# Designing a nanobody against a Streptomyces DUF4232 protein

The target is a DUF4232 domain-containing protein from Streptomyces, and the sequence may represent just one domain of it.

Target sequence: MRITTRTAARSVSRTVASSMAVAALALVGFQATGQTASAATGKAPSVVTCTTANTRLTVTEVSRPVNHLLLTATNTGTRPCYAYIAPYLRAGADAQAPLAWAEETTPQAVVTLEPGRSAYAGITTSTPEGEGGAKETTLGVVFADRKGDAIDKEKTLQLPKGGVFFNSTATVTYWQDNAKDALSW

The site combines strand residues 88–90 and 140–142 with loops, chiefly residues 95–101 and 147–154. The binder is a 125-residue nanobody with three binding loops, CDR1 to CDR3, numbered sequentially rather than by an antibody scheme.

Starting nanobody: EVQLVESGGGLVQPGGSLRLSCAASGVTFSYLAMGWFRQAPGKGREFVATHEFVGGRVRTNYADSVKGRFTISRDNAGNSVYLQMNSLRAEDTAVYYCLFSRRPRLGPGSDYDYWGQGTQVTVSS

Folding the sequences together gives this model.
Amino acid sequence: MRITTRTAARSVSRTVASSMAVAALALVGFQATGQTASAATGKAPSVVTCTTANTRLTVTEVSRPVNHLLLTATNTGTRPCYAYIAPYLRAGADAQAPLAWAEETTPQAVVTLEPGRSAYAGITTSTPEGEGGAKETTLGVVFADRKGDAIDKEKTLQLPKGGVFFNSTATVTYWQDNAKDALSW
Amino acid sequence: EVQLVESGGGLVQPGGSLRLSCAASGVTFSYLAMGWFRQAPGKGREFVATHEFVGGRVRTNYADSVKGRFTISRDNAGNSVYLQMNSLRAEDTAVYYCLFSRRPRLGPGSDYDYWGQGTQVTVSS
């Protein structure tokens, strides 16, 4: 059986609700004349897709967890953008395939970047269970659209320390709205 | 708008060779996992060869029936994948399909998102 009815609301509701009612006539008159704002009503800018053209990308080494990198995309445009799904990442200039996406990191909602805000993807470069591998000096980055198709114009980033080792278990998270979630996988 | 254009099928004698091509356009080709399947008359589709993604690298896989005779290869500059078929046998007669997948996943195989129309290969005396 549930339980606690919280009756905490109490503010003296003496707000000028009555002045809202009294001003109803005057406010109605103002709102009718205020219809002038309809032509000047700004509409929220439509949201675009985040791409390498409207973001700044950086890749950084992190001290914890080991064998992880943090990819950061910052919206440099003037409109909000969606960072759909996960980035396509090519580890090395000779890579013939992207890193696998860690599907379990799907966010609750599409990550939306207001201008100046960032999205984050965590990269696991290797694990002990992995096989093979090589040290790579570059990371190619491409965004996905809503359907998961790669959006053209790959951006090449330099990897830290003159290169990073990647093996068969290397993965990248879906985009996250904070670095902690991107690195907790 | 991804387009796949297959070519290279035809009639060939046993022991002969053919090279199939599949050109992709409308995408960044290096993000496509691609492969070849075939279907003989009255039979289901049979896996032939694939490029799979493993840790950012391409791994080739072949069906046992073609291993050692067929070679899959990839030309990212030409946006193409190829199937070189050597030492052809009558049993290789089939429609050959090129396919691709977009979503890189850990583990064996990917669900393929797109199939070509196929090209006929006929091996007969």

All structures and binding effects here are computed by structure prediction, not measured. Each trial alters the best design so far, called the template. Substitutions are always in the binder.

## Across the binding loops

What follows from leucine in place of Phe53 and tyrosine in place of Arg57 in CDR2, with proline in place of Leu106 in CDR3? The combination comes out behind in the prediction. Neither it nor the starting design has a reliable pose, so no contacts explain the difference. The start remains the template.

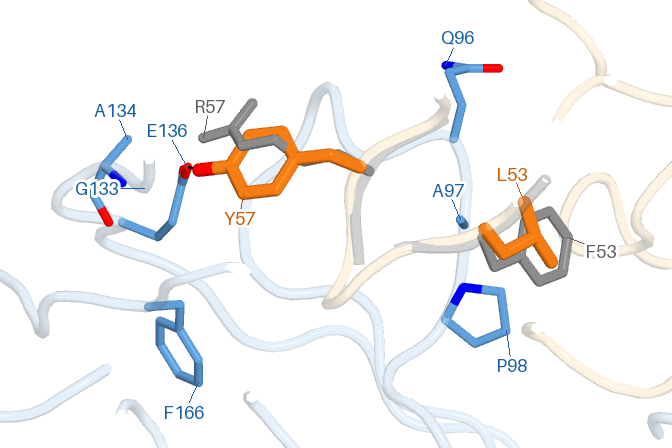
Leu53 and Tyr57 with target residues including Gln96, Ala97 and Pro98; old side chains are gray, new ones orange and the target's blue. Throughout, dashed lines are the polar contacts of just the one model drawn; the text follows the consensus of the predictions, so the two can differ.

What about phenylalanine in place of Ser30 in CDR1, with alanine in place of Pro104 and glutamate in place of Arg105 in CDR3? This design is expected to be a far stronger binder and becomes the template. A defined pose appears, with Phe30 against the target's Arg90 and Ala95 through Pro98. Ala104 touches the target's Asp149 and hydrogen-bonds to it through the backbone, which proline, lacking an amide hydrogen, could not do. Glu105 makes no consistent contact. This trial cannot apportion credit among the three.

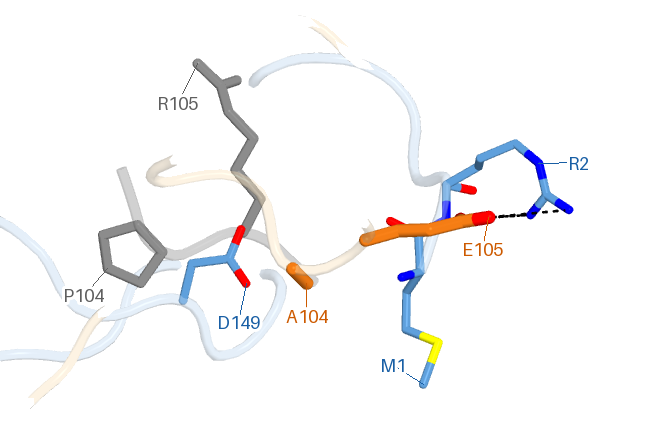
Ala104 and Glu105 with target Met1, Arg2 and Asp149, the old binder overlaid on the new pose.

## CDR1 and CDR3

How does valine in place of Tyr31, in CDR1, fare? It scores far below the template. Tyrosine lies against the target's Tyr88, Val142, Ala150 and Glu154 and hydrogen-bonds to Glu154. With valine there is no dependable pose, plausibly because it has neither the reach nor the hydroxyl.

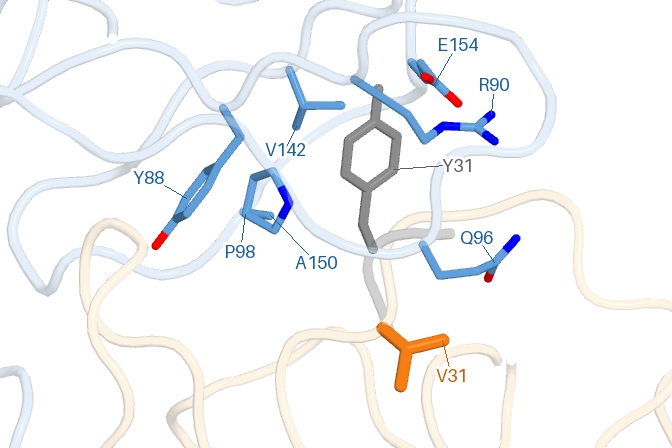
Valine at 31 with target Tyr88, Val142, Ala150 and Glu154.

What does methionine in place of Ala104 do in CDR3? It is computed to be favorable and joins the template. The residue still touches the target's Asp149 but loses its backbone hydrogen bond, and as the pose shifts, binder Gly55 loses one to target Trp101. These contacts do not explain the gain.

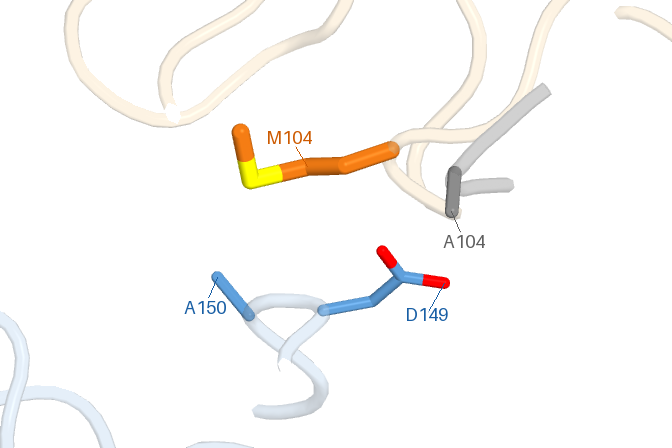
Met104 with target Asp149 and Ala150, the old binder overlaid on the new pose.

## CDR1 and CDR2

What happens with tyrosine in place of both Phe30 and Phe53, and alanine in place of Gly56? The trio comes out far behind in the prediction, with no trustworthy pose. In the template, both phenylalanines rest on the target's Ala97 and Pro98, and Gly56 shares a backbone hydrogen bond with target Leu99. Added hydroxyls may suit that nonpolar surface poorly, or alanine may strain the loop; the effects cannot be separated.

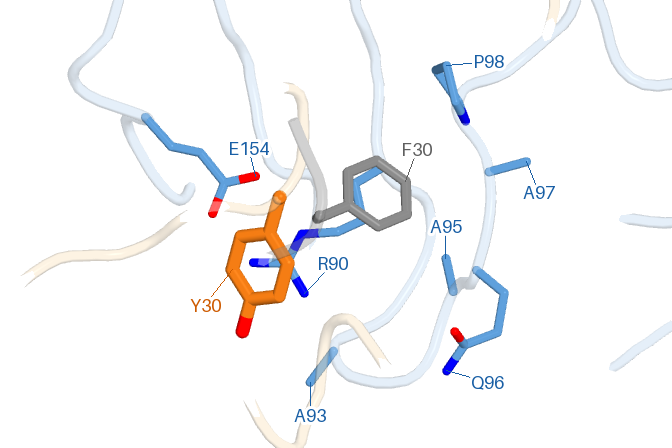
Tyrosine at 30 with target Arg90 and Ala95 through Pro98.

How does methionine in place of Tyr31 compare? It is expected to be a much weaker binder. Methionine keeps none of tyrosine's contacts steadily. The pose moves, binder Phe30 leaves target Ala95 and Ala97, and binder Asp75 loses its hydrogen bond to target Gln96. A long nonpolar chain apparently cannot stand in for the ring and hydroxyl.

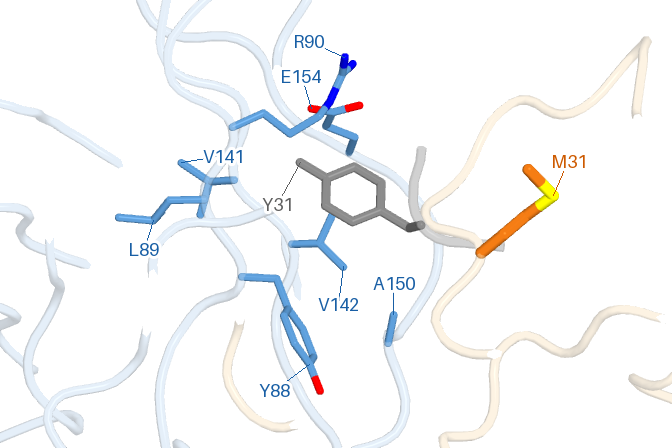
Methionine at 31 with target Tyr88, Val142, Ala150 and Glu154.

What is the effect of tyrosine in place of Gly55, in CDR2? It is computed to be strongly unfavorable. Glycine only grazes the target, whereas tyrosine presses on target Trp101. In the shifted pose, binder Met104 reaches target Tyr88 and binder Asn76 hydrogen-bonds to target Ala95, but Asp75 and Asn76 lose their hold on target Gln96. The bulky ring may force a poorer overall fit.

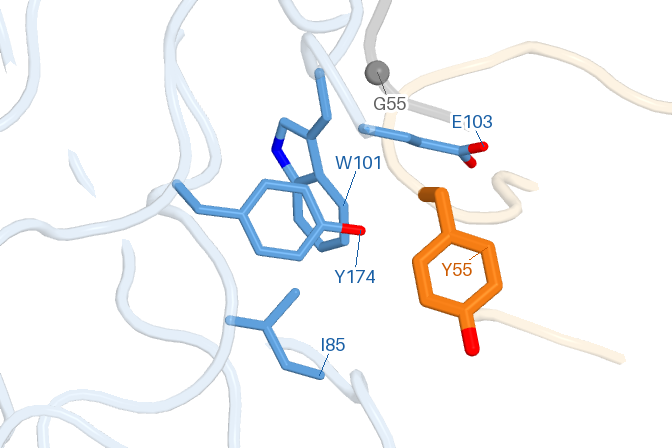
Tyrosine at 55 with target Ile85, Trp101, Glu103 and Tyr174, the old binder overlaid on the new pose.

And arginine in place of Tyr31? This variant scores far below the template and lacks a reliable pose. Arginine could in principle pair with the target's Glu154, but it probably cannot reproduce tyrosine's fit against target Tyr88 and Val142.

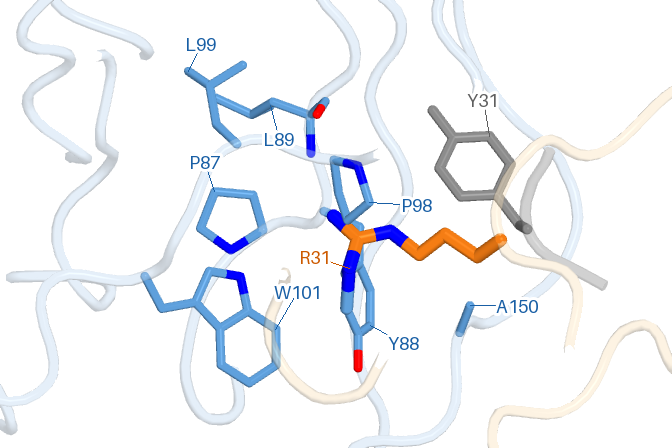
Arginine at 31 with target Tyr88, Leu89, Pro98 and Ala150.

What comes of aspartate in place of Phe53? It comes out behind in the prediction. Phenylalanine covers the target's Ala97 and Pro98, while aspartate reaches only Pro98. The pose shifts and restores the backbone bond between binder Gly55 and target Trp101, yet a short, charged side chain seems a poor match for this nonpolar patch.

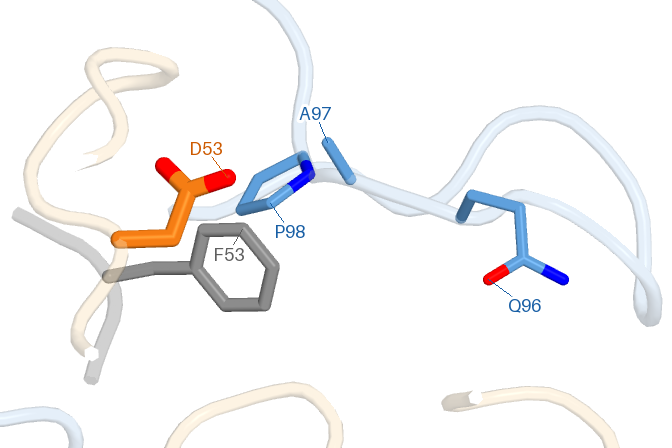
Aspartate at 53 with target Gln96, Ala97 and Pro98.

What about proline in place of both Tyr31 and Ala33 in CDR1, with alanine in place of Met104 in CDR3? Together they are computed to be highly unfavorable. Pro31 still touches the target's Tyr88, Val142 and Ala150 but loses Glu154. Position 33 has no stable contact either way, and 104 stays on target Asp149. As the pose moves, binder Arg102 gains target Asp152, while Phe30 slips off target Ala95 and Ala97. Losing tyrosine and methionine probably both matter, given earlier trials, though neither is isolated here.

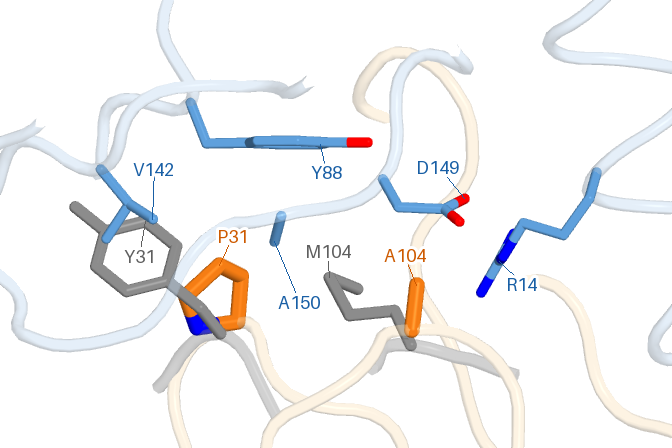
Pro31 and Ala104 with target Tyr88, Val142, Asp149 and Ala150, the old binder overlaid on the new pose.

How does leucine in place of Phe30 fare? A much weaker binder is expected, and no dependable pose emerges. Phenylalanine spans the target's Arg90, Ala95, Ala97 and Pro98. Leucine is also nonpolar, but may be too short and branched for that surface.

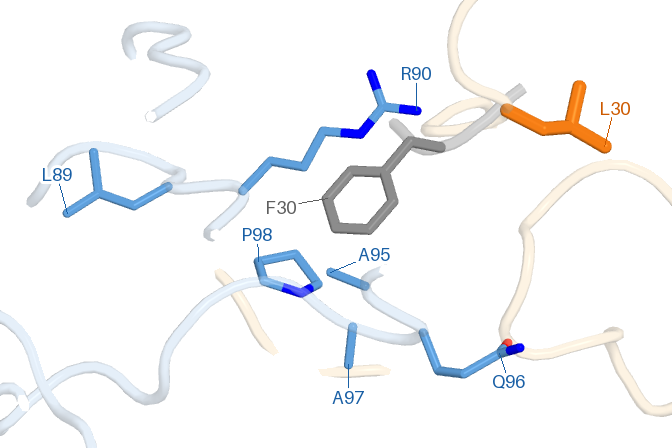
Leucine at 30 with target Arg90 and Ala95 through Pro98, the variant overlaid on the template's pose.

And methionine in place of Phe30? It scores below the template, though less severely than leucine. In a shifted pose, it keeps all of phenylalanine's partners and adds target Gln96. Its flexible chain presumably follows the surface without fitting as well as a flat ring.

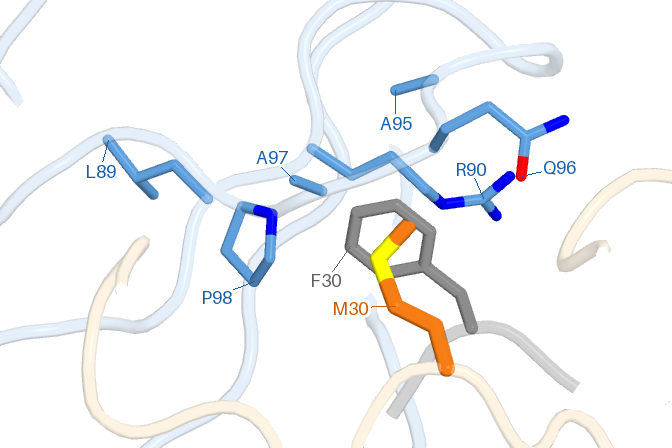
Methionine at 30 with target Arg90 and Ala95 through Pro98.

What does asparagine in place of Gly55 do? It comes out far ahead in the prediction and enters the template. Glycine brushes the target's Tyr88, Pro98, Leu99 and Trp101; asparagine merely brushes Ala100. The pose shifts, however, bringing binder Thr28 onto target Glu154 and Tyr31 onto target Leu89 and Arg90. Binder Asp75 and Asn76 lose their hydrogen bonds to target Gln96, so that loss alone is unlikely to explain the Tyr55 result. Asparagine tolerates glycine-like backbone angles and may help indirectly, shaping CDR2 so that CDR1 seats better.

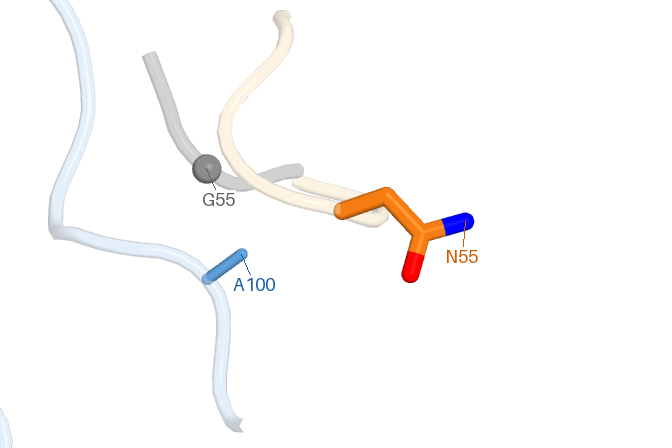
Asn55 with target Ala100, the old binder overlaid on the new pose.

## CDR1 and the target's strands

What follows from tryptophan in place of Phe30? It is computed to be strongly unfavorable. Tryptophan keeps the target's Arg90 and Pro98 but trades Ala95 through Ala97 for Tyr88, Leu89 and Glu154, hydrogen-bonding to the last. Binder Tyr31 gains target Ala150 but loses Leu89, Arg90 and a hydrogen bond to the backbone of target Gly140. The larger ring appears to crowd out its neighbor.

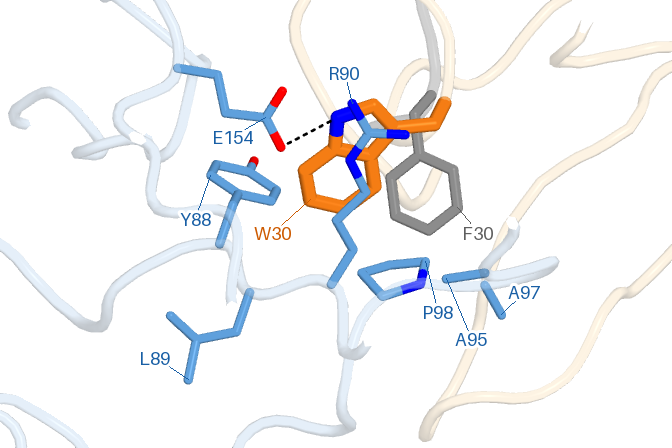
Tryptophan at 30 with target Tyr88, Leu89, Arg90, Pro98 and Glu154.

What about alanine in place of Tyr31? The design scores far below the template and has no reliable pose. In this template, tyrosine contacts the target's Tyr88 through Arg90, Pro98, Val142 and Glu154, hydrogen-bonding to Glu154 and the Gly140 backbone. A methyl group presumably leaves that space empty.

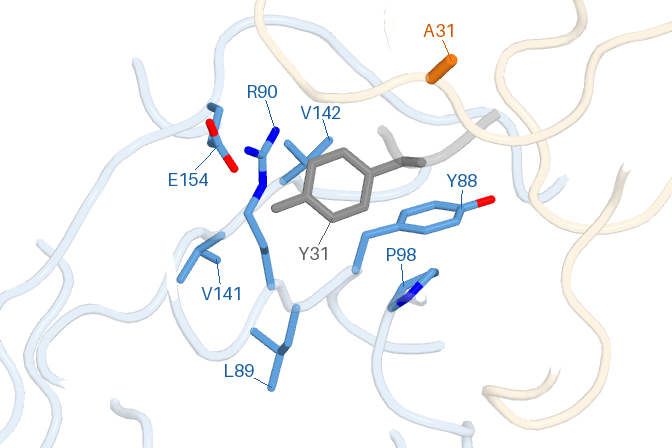
Alanine at 31 with target Tyr88, Leu89, Arg90 and Val142, the variant overlaid on the template's pose.

How does glutamate in place of Tyr31 compare? It is expected to bind far more weakly, with no convincing pose. Glutamate lacks the ring and would probably put a negative charge near the target's Glu154, where tyrosine offers a hydrogen bond.

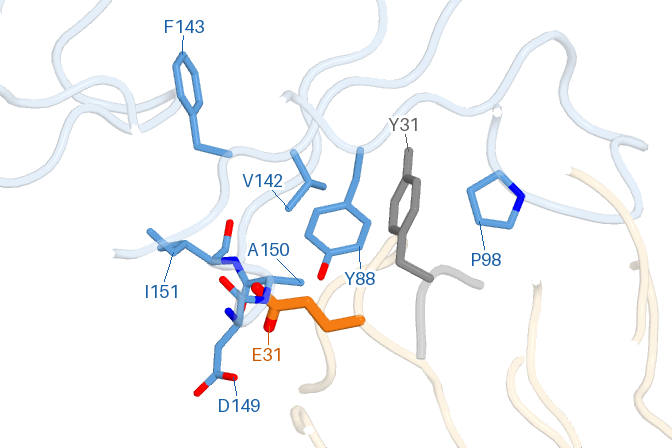
Glutamate at 31 with target Tyr88, Pro98 and Val142, the variant overlaid on the template's pose.

## The whole interface

The best design carries Phe30, Asn55, Met104 and Glu105. It scores far above the start, and its interface is predicted with confidence.

Final nanobody: EVQLVESGGGLVQPGGSLRLSCAASGVTFFYLAMGWFRQAPGKGREFVATHEFVNGRVRTNYADSVKGRFTISRDNAGNSVYLQMNSLRAEDTAVYYCLFSRRMELGPGSDYDYWGQGTQVTVSS

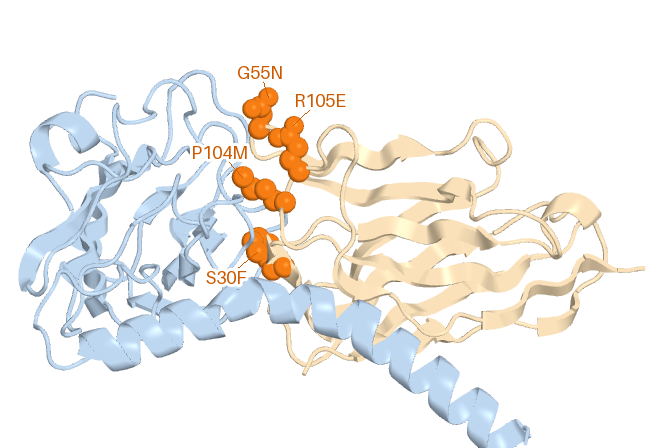
The final complex, with the target pale blue, the binder pale orange and side chains that differ from the start as orange spheres.

The predictions favor two adjacent aromatic residues in CDR1. Tyr31 lays its ring against the target's strands and hydrogen-bonds to Gly140 and Glu154, and every design replacing it falls far behind. Phe30 covers target Arg90 and Ala95 through Pro98, where leucine, methionine and tryptophan all do worse.

In CDR2, the predictions favor phenylalanine over aspartate at 53, against target Ala97 and Pro98, and a small polar asparagine at 55. In CDR3 they favor methionine over alanine at 104, which ends up against target Tyr88, Pro98 and Trp101.

Polar contacts complete the model, though no trial tests them. Binder Thr28 hydrogen-bonds to target Asp152, Arg102 pairs backbones with target Ala150, and Arg103 forms a salt bridge with target Asp149. Binder Asp113 also lies near Asp149, a possible repulsion.

On these predictions, avoid replacing Tyr31, shrinking or enlarging Phe30, putting an acid at 53 or placing a bulky ring at 55. A new contact can cost more than it gains if it displaces the CDR1 pair.